Client: What chemical problem does this site on the DUF3576 domain-containing protein from Alphaproteobacteria pose?

Consultant: It mixes nonpolar side chains with polar and charged ones across helices, strands and loops. A binder has to cover the greasy parts while leaving the polar groups with partners or water.

Client: The target sequence is MLGSGPRATAPDAGIGVNAFLWRASLDTLSFMPLEQIDPFGGVIITDWYANPEAPEERFKATVYVLDSRLRADALSVQLFRQARNPSTGDWTDVVVDQGTRIQVENAILTRARQMRISQLPGS

The starting nanobody is QLQLVESGGGLVQAGGSMRLSCAASGSINFYTMGWHRQAPGKQRELVAAIFLAATDYDDSVKGRFTISRDNTKNTVYLQMNSLKVEDTAVYYCARKSIFDDEYSYWGQGTQVTVSS

Backbone model:
Amino acid sequence: MLGSGPRATAPDAGIGVNAFLWRASLDTLSFMPLEQIDPFGGVIITDWYANPEAPEERFKATVYVLDSRLRADALSVQLFRQARNPSTGDWTDVVVDQGTRIQVENAILTRARQMRISQLPGS
Amino acid sequence: QLQLVESGGGLVQAGGSMRLSCAASGSINFYTMGWHRQAPGKQRELVAAIFLAATDYDDSVKGRFTISRDNTKNTVYLQMNSLKVEDTAVYYCARKSIFDDEYSYWGQGTQVTVSS
């Protein structure tokens, strides 16, 4: 007998991570193709994304929501960047500075705080 | 080729408000969008920047200017309130990768003139 898992996973009732960080992460990454979404584990993994006007570079992100509190240390973002090697046609990793990762984390955190402030009926 | 087209500039009285728009012909996702301004005989200066939900402002405009974006239209806005004569300048929209230190695409600019 299977449990009631799918119906037991209501977003507000079943998630052990901060709801604003979770929603802000999804909103922020929504322009990218999503590979895996685990709301219980607090994990979002994108597929590779390339801007149409710069197809020789691509980006991938993994977001972990680690805590139920709306805090910067409850959010971990990993960014991956690749460029196409013109000699082989293969994708090669390009270093992503720590400052760039922090910019994305701060953007998600800012969005989460905005969502918290604007949470009113009908807003 | 990415194109940035500014609009919304014009003449306004001191204390008034104006909204600038910057329409991008391509994606603005994972790019920092910035409004810069250049007064006659002066260097171009960053006024406001936006990346995703994060914003940053020059101290001279904090509390008066608001940058925002609409990803469905690939458009960035600058709402300018409580305008002062010293805000008179050509306003430029620009884009840079968050991986780069310099803006690499620029619009042609829109004139904002604040009369006393």

How do they meet?

Consultant: All structures and outcomes here are computed, so none reflects a measured affinity. Numbering runs sequentially along each chain, without an antibody scheme. CDR1 lies against target F31, N51 and F59, CDR2 against the helix carrying target A107, and CDR3 reaches target F59, R81 and T100.

Client: The first step is I98Y, in CDR3. What happens?

Consultant: It is a large predicted loss. Binder I98 rests against target T100, and with tyrosine the model finds no reliable binding arrangement. The ring may be too bulky here. The start remains the parent sequence, the one we mutate next.

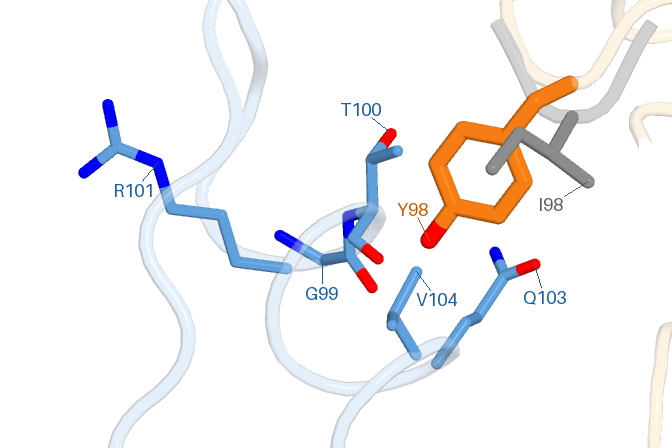
I98Y laid onto the earlier pose, with the old side chain gray, the new one orange and target residues, including T100 and Q103, blue. In every panel, a dashed line is a polar contact in that particular model; a bond that most other predictions lack is treated as absent in the text.

Client: What about F30M, in CDR1?

Consultant: That gives a better predicted binder and becomes the parent sequence. Phenylalanine touches target F31, F59 and L79, while methionine here keeps only F31. However, backbone hydrogen bonds appear between binder N29 and target N51, and between binder I98 and target T100. A flexible side chain may let the loops settle better.

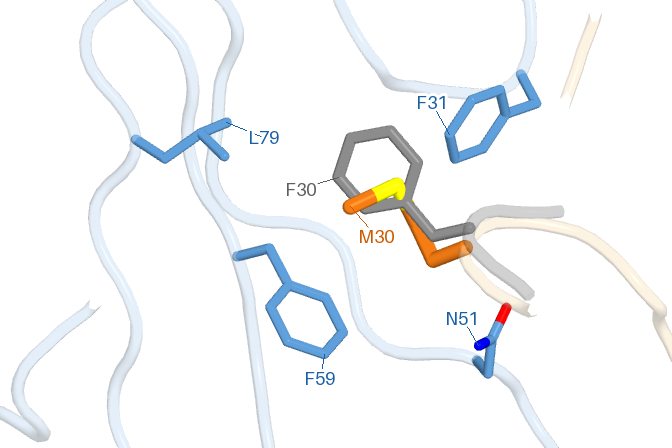
F30M with target F31, N51, F59 and L79.

Client: And N29G in CDR1 with F99W in CDR3?

Consultant: The pair is expected to hurt and is dropped. Glycine hardly reaches target F31 and loses the bond to N51. Tryptophan keeps target R81, V96 and T100 but loses F59. Elsewhere, binder L52 gains target F31, binder F51 loses target A107, and the hydrogen bond to target T100 disappears. Either mutation could be responsible.

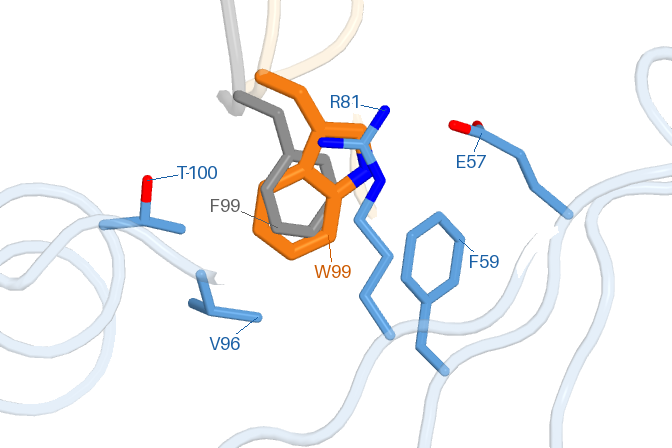
F99W with target F59, R81, V96 and T100.

Client: How does F51L, in CDR2, fare?

Consultant: It makes a much poorer predicted binder, so phenylalanine stays. The ring lies across target Q103, V104 and A107, whereas the leucine variant has no convincing placement. Leucine is also nonpolar, which suggests that shape and coverage matter on this helix.

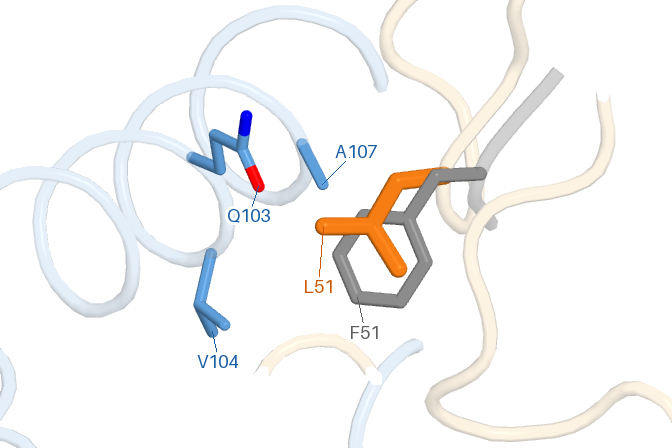
F51L with target Q103, V104 and A107.

Client: What do N29D and Y31F do together in CDR1?

Consultant: They bring a predicted loss and are not kept. Both positions retain their contacts, 29 with target F31 and N51, and 31 with target N51. But the salt bridge from binder R95 to target E53 goes. The added negative charge might disturb that pairing, though its effect cannot be separated from removing tyrosine's hydroxyl.

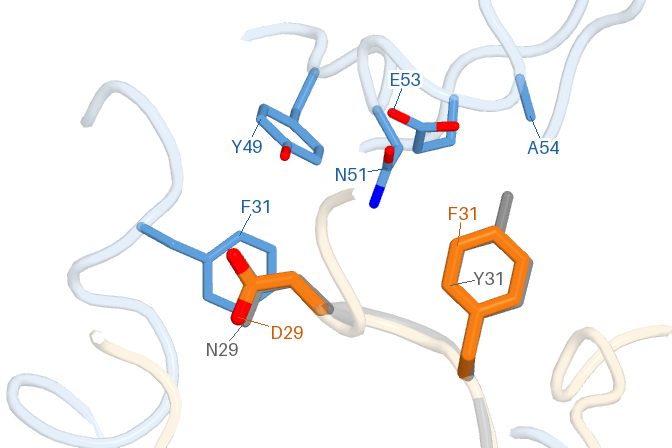
N29D and Y31F with target F31, N51 and E53.

Client: What if binder position 51 takes arginine, F51R?

Consultant: That is expected to hurt badly, and the parent sequence stands. The ring's packing against target Q103, V104 and A107 gives way to an uncertain complex. Putting a charge over valine and alanine probably costs too much lost hydration.

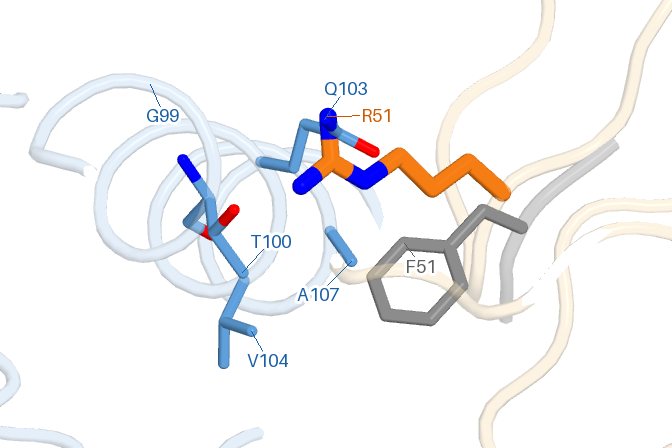
F51R laid onto the earlier pose, with target Q103, V104 and A107.

Client: And A54K, also in CDR2?

Consultant: The predicted loss is large, so alanine is retained. It sits against target A107, and with lysine no dependable fit emerges. Two facing alanines likely leave little space for a long, charged chain.

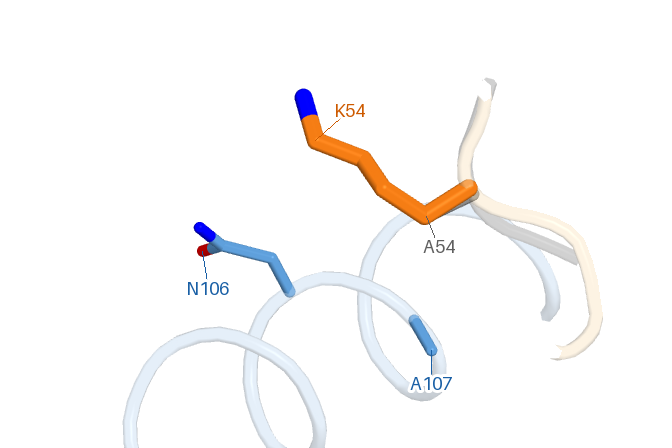
A54K with target N106 and A107.

Client: The next step is L52F, in the same loop. What is the result?

Consultant: It is a predicted gain and is carried forward. Phenylalanine keeps leucine's contacts with target T28 and A107 and adds target F31. That aromatic packing plausibly outweighs the hydrogen bond lost between binder N29 and target N51.

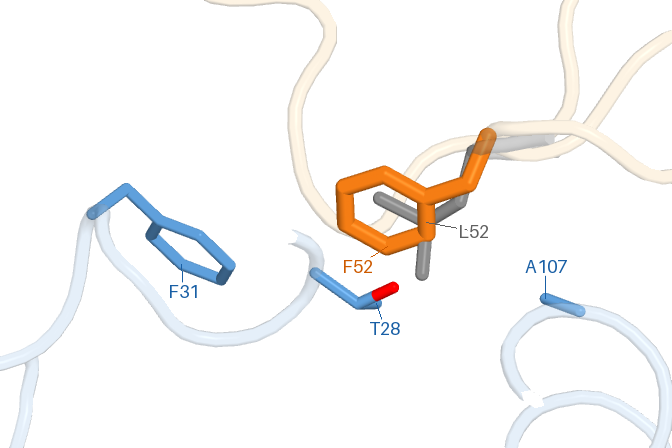
L52F with target T28, F31 and A107.

Client: What about I28L with T32V, in CDR1?

Consultant: Together they are expected to help, and both join the parent sequence. Before and after, binder position 28 has no stable target contact and position 32 only grazes target Q103. The contacts do not explain the gain, and neither mutation can be credited alone.

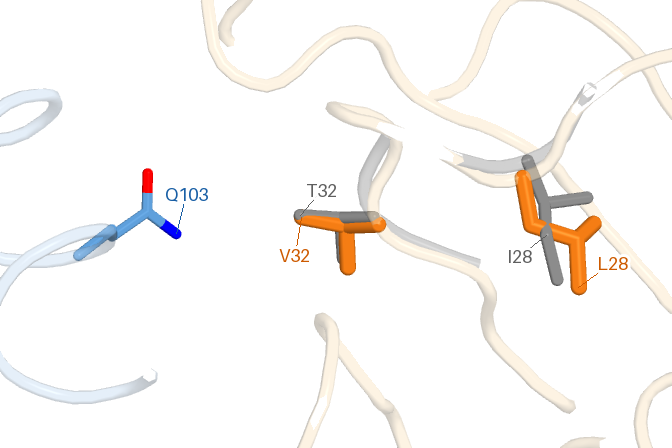
T32V and I28L with target Q103.

Client: How does F51W compare, back in CDR2?

Consultant: It is a far poorer predicted binder and is set aside. Tryptophan touches target Q103 and hydrogen-bonds to its backbone, but gives up V104 and A107, while binder A53 loses target T110. The new bond apparently cannot repay the lost packing along the helix.

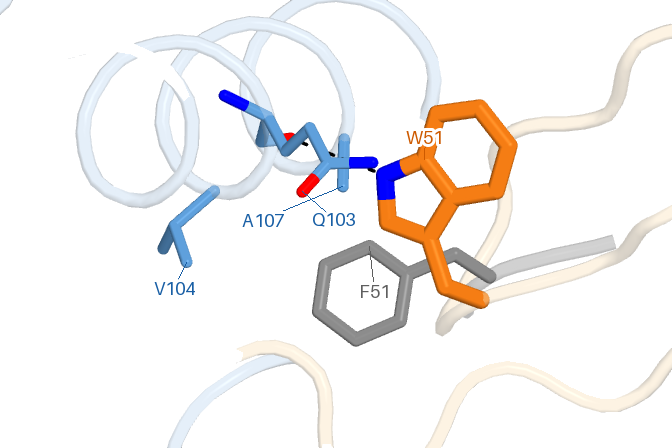
F51W with target Q103, V104 and A107.

Client: And M30L with V32E, in CDR1?

Consultant: This step is a predicted loss, so neither stays. In the current parent sequence, methionine touches target F31 and F59. Leucine keeps both and adds target Y49, and glutamate forms a hydrogen bond to target Q103. Those additions do not account for the result, though partly burying glutamate's charge could be costly.

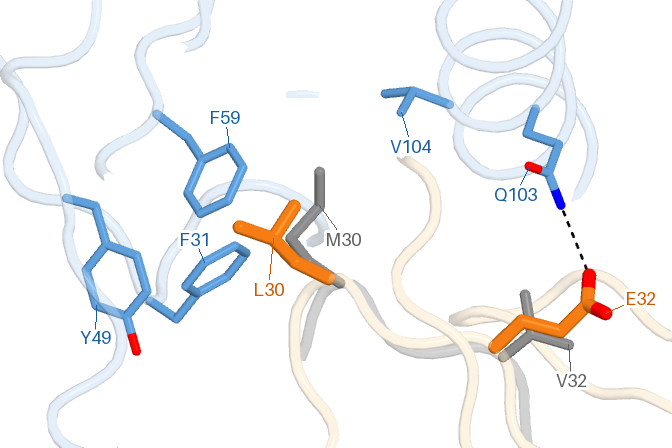
M30L and V32E with target F31, Y49, F59 and Q103.

Client: What does I98Y do on this parent sequence?

Consultant: Again it is expected to hurt greatly, and it is dropped. Isoleucine now nestles against target T100 and Q103, with a backbone hydrogen bond to T100. The tyrosine variant still cannot be placed reliably, so the intervening mutations seem not to have made room.

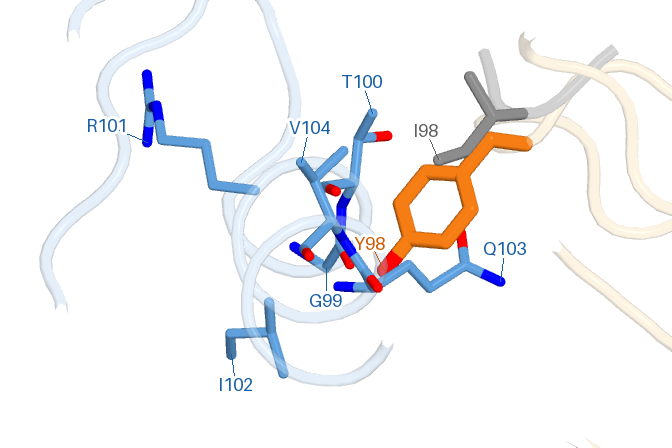
I98Y laid onto the earlier pose, with target T100, Q103 and V104.

Client: What about A53T in CDR2 with F99S in CDR3?

Consultant: A large predicted loss follows, leaving the parent sequence unchanged. Binder A53 lies against target T110 and R111, and binder F99 against target F59, R81, V96 and T100. The variant has no trustworthy docking. Threonine may crowd the helix, serine may leave a gap, or both.

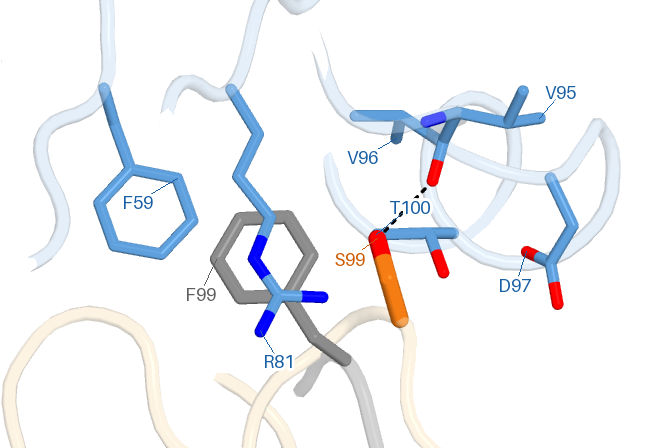
F99S with target F59, R81, V96 and T100.

Client: And F99R alone?

Consultant: That makes a much poorer predicted binder, and phenylalanine stays. No clear interface replaces the ring's contacts. Arginine probably suits nonpolar target F59 and V96 poorly, and may repel target R81.

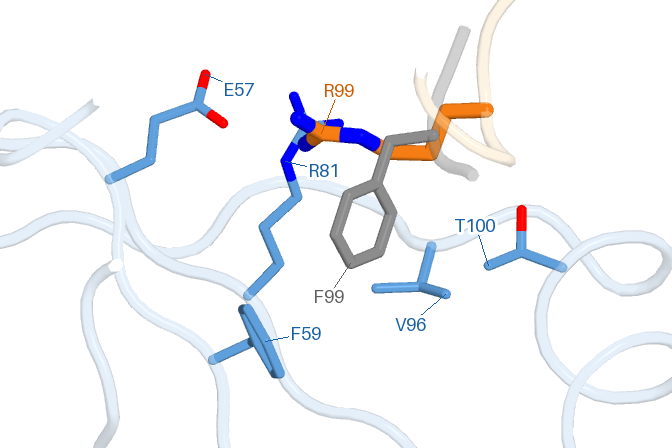
F99R laid onto the earlier pose, with target F59, R81 and V96.

Client: How about the neighbouring mutation, I98D?

Consultant: It gives a large predicted loss and is discarded. Isoleucine's fit against target T100 and Q103 is replaced by an uncertain arrangement. With tyrosine also disfavored, this position seems to need a moderately sized nonpolar side chain, which can pack against the carbon portions of polar residues.

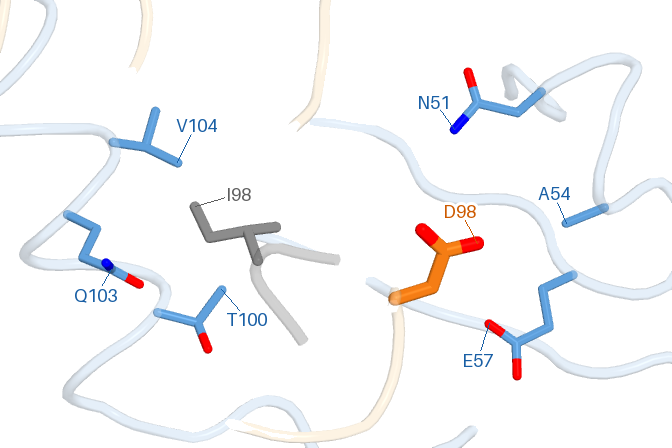
I98D laid onto the earlier pose, with target E57, T100 and Q103.

Client: What happens with M30F and V32T, restoring two starting residues in CDR1?

Consultant: They are expected to hurt, so the parent sequence holds. Phenylalanine keeps target F31 and F59 and adds target M32, while threonine, like valine, only brushes target Q103. The contacts offer no clear cause. The result agrees with the earlier preference for methionine, but this step does not isolate it.

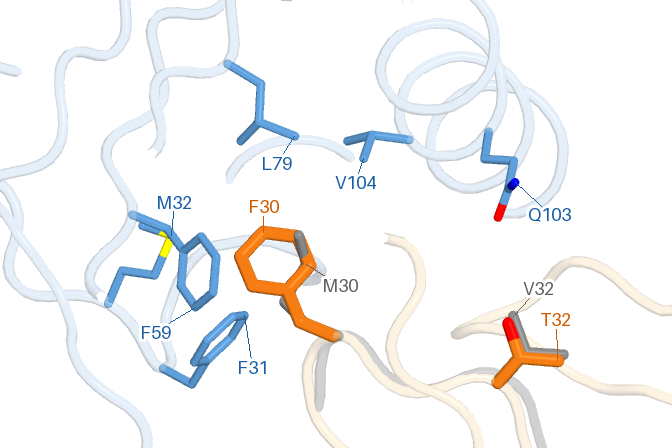
M30F and V32T with target F31, M32, F59 and Q103.

Client: Which design is best overall?

Consultant: The one carrying I28L, F30M, T32V and L52F, a far better predicted binder than the start, with a confidently modelled interface. Its sequence is QLQLVESGGGLVQAGGSMRLSCAASGSLNMYVMGWHRQAPGKQRELVAAIFFAATDYDDSVKGRFTISRDNTKNTVYLQMNSLKVEDTAVYYCARKSIFDDEYSYWGQGTQVTVSS

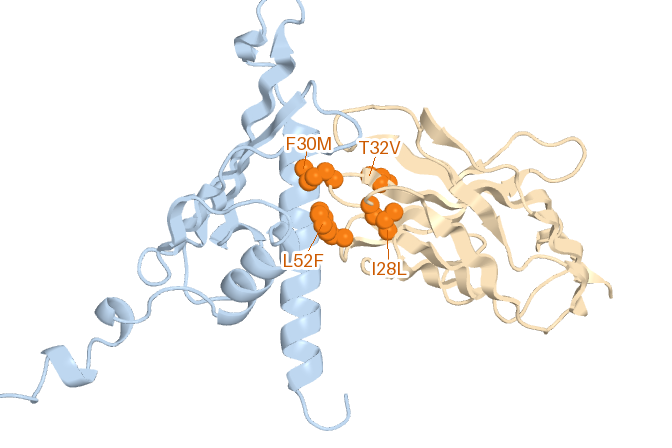
The whole final complex, target pale blue and binder pale orange, with side chains that differ from the start as orange spheres.

Client: So what does this target want from a binder?

Consultant: The predictions favor closely fitted nonpolar side chains. In CDR2, that means F51 across target Q103, V104 and A107, F52 reaching target F31, and a small residue at 54 and possibly 53. In CDR3, they favor aliphatic I98 against target T100 and aromatic F99 beside target F59 and V96. In CDR1, they favor flexible M30, with L28 and V32 supported only as a pair. Binder S27 and Y31 supply hydrogen bonds to target E53 and N51, respectively.

They disfavor the charged replacements tried at binder positions 51, 54, 98 and 99, tyrosine at 98, and either leucine or tryptophan at 51. An extra contact or hydrogen bond is not enough to expect tighter binding, especially when it costs existing packing.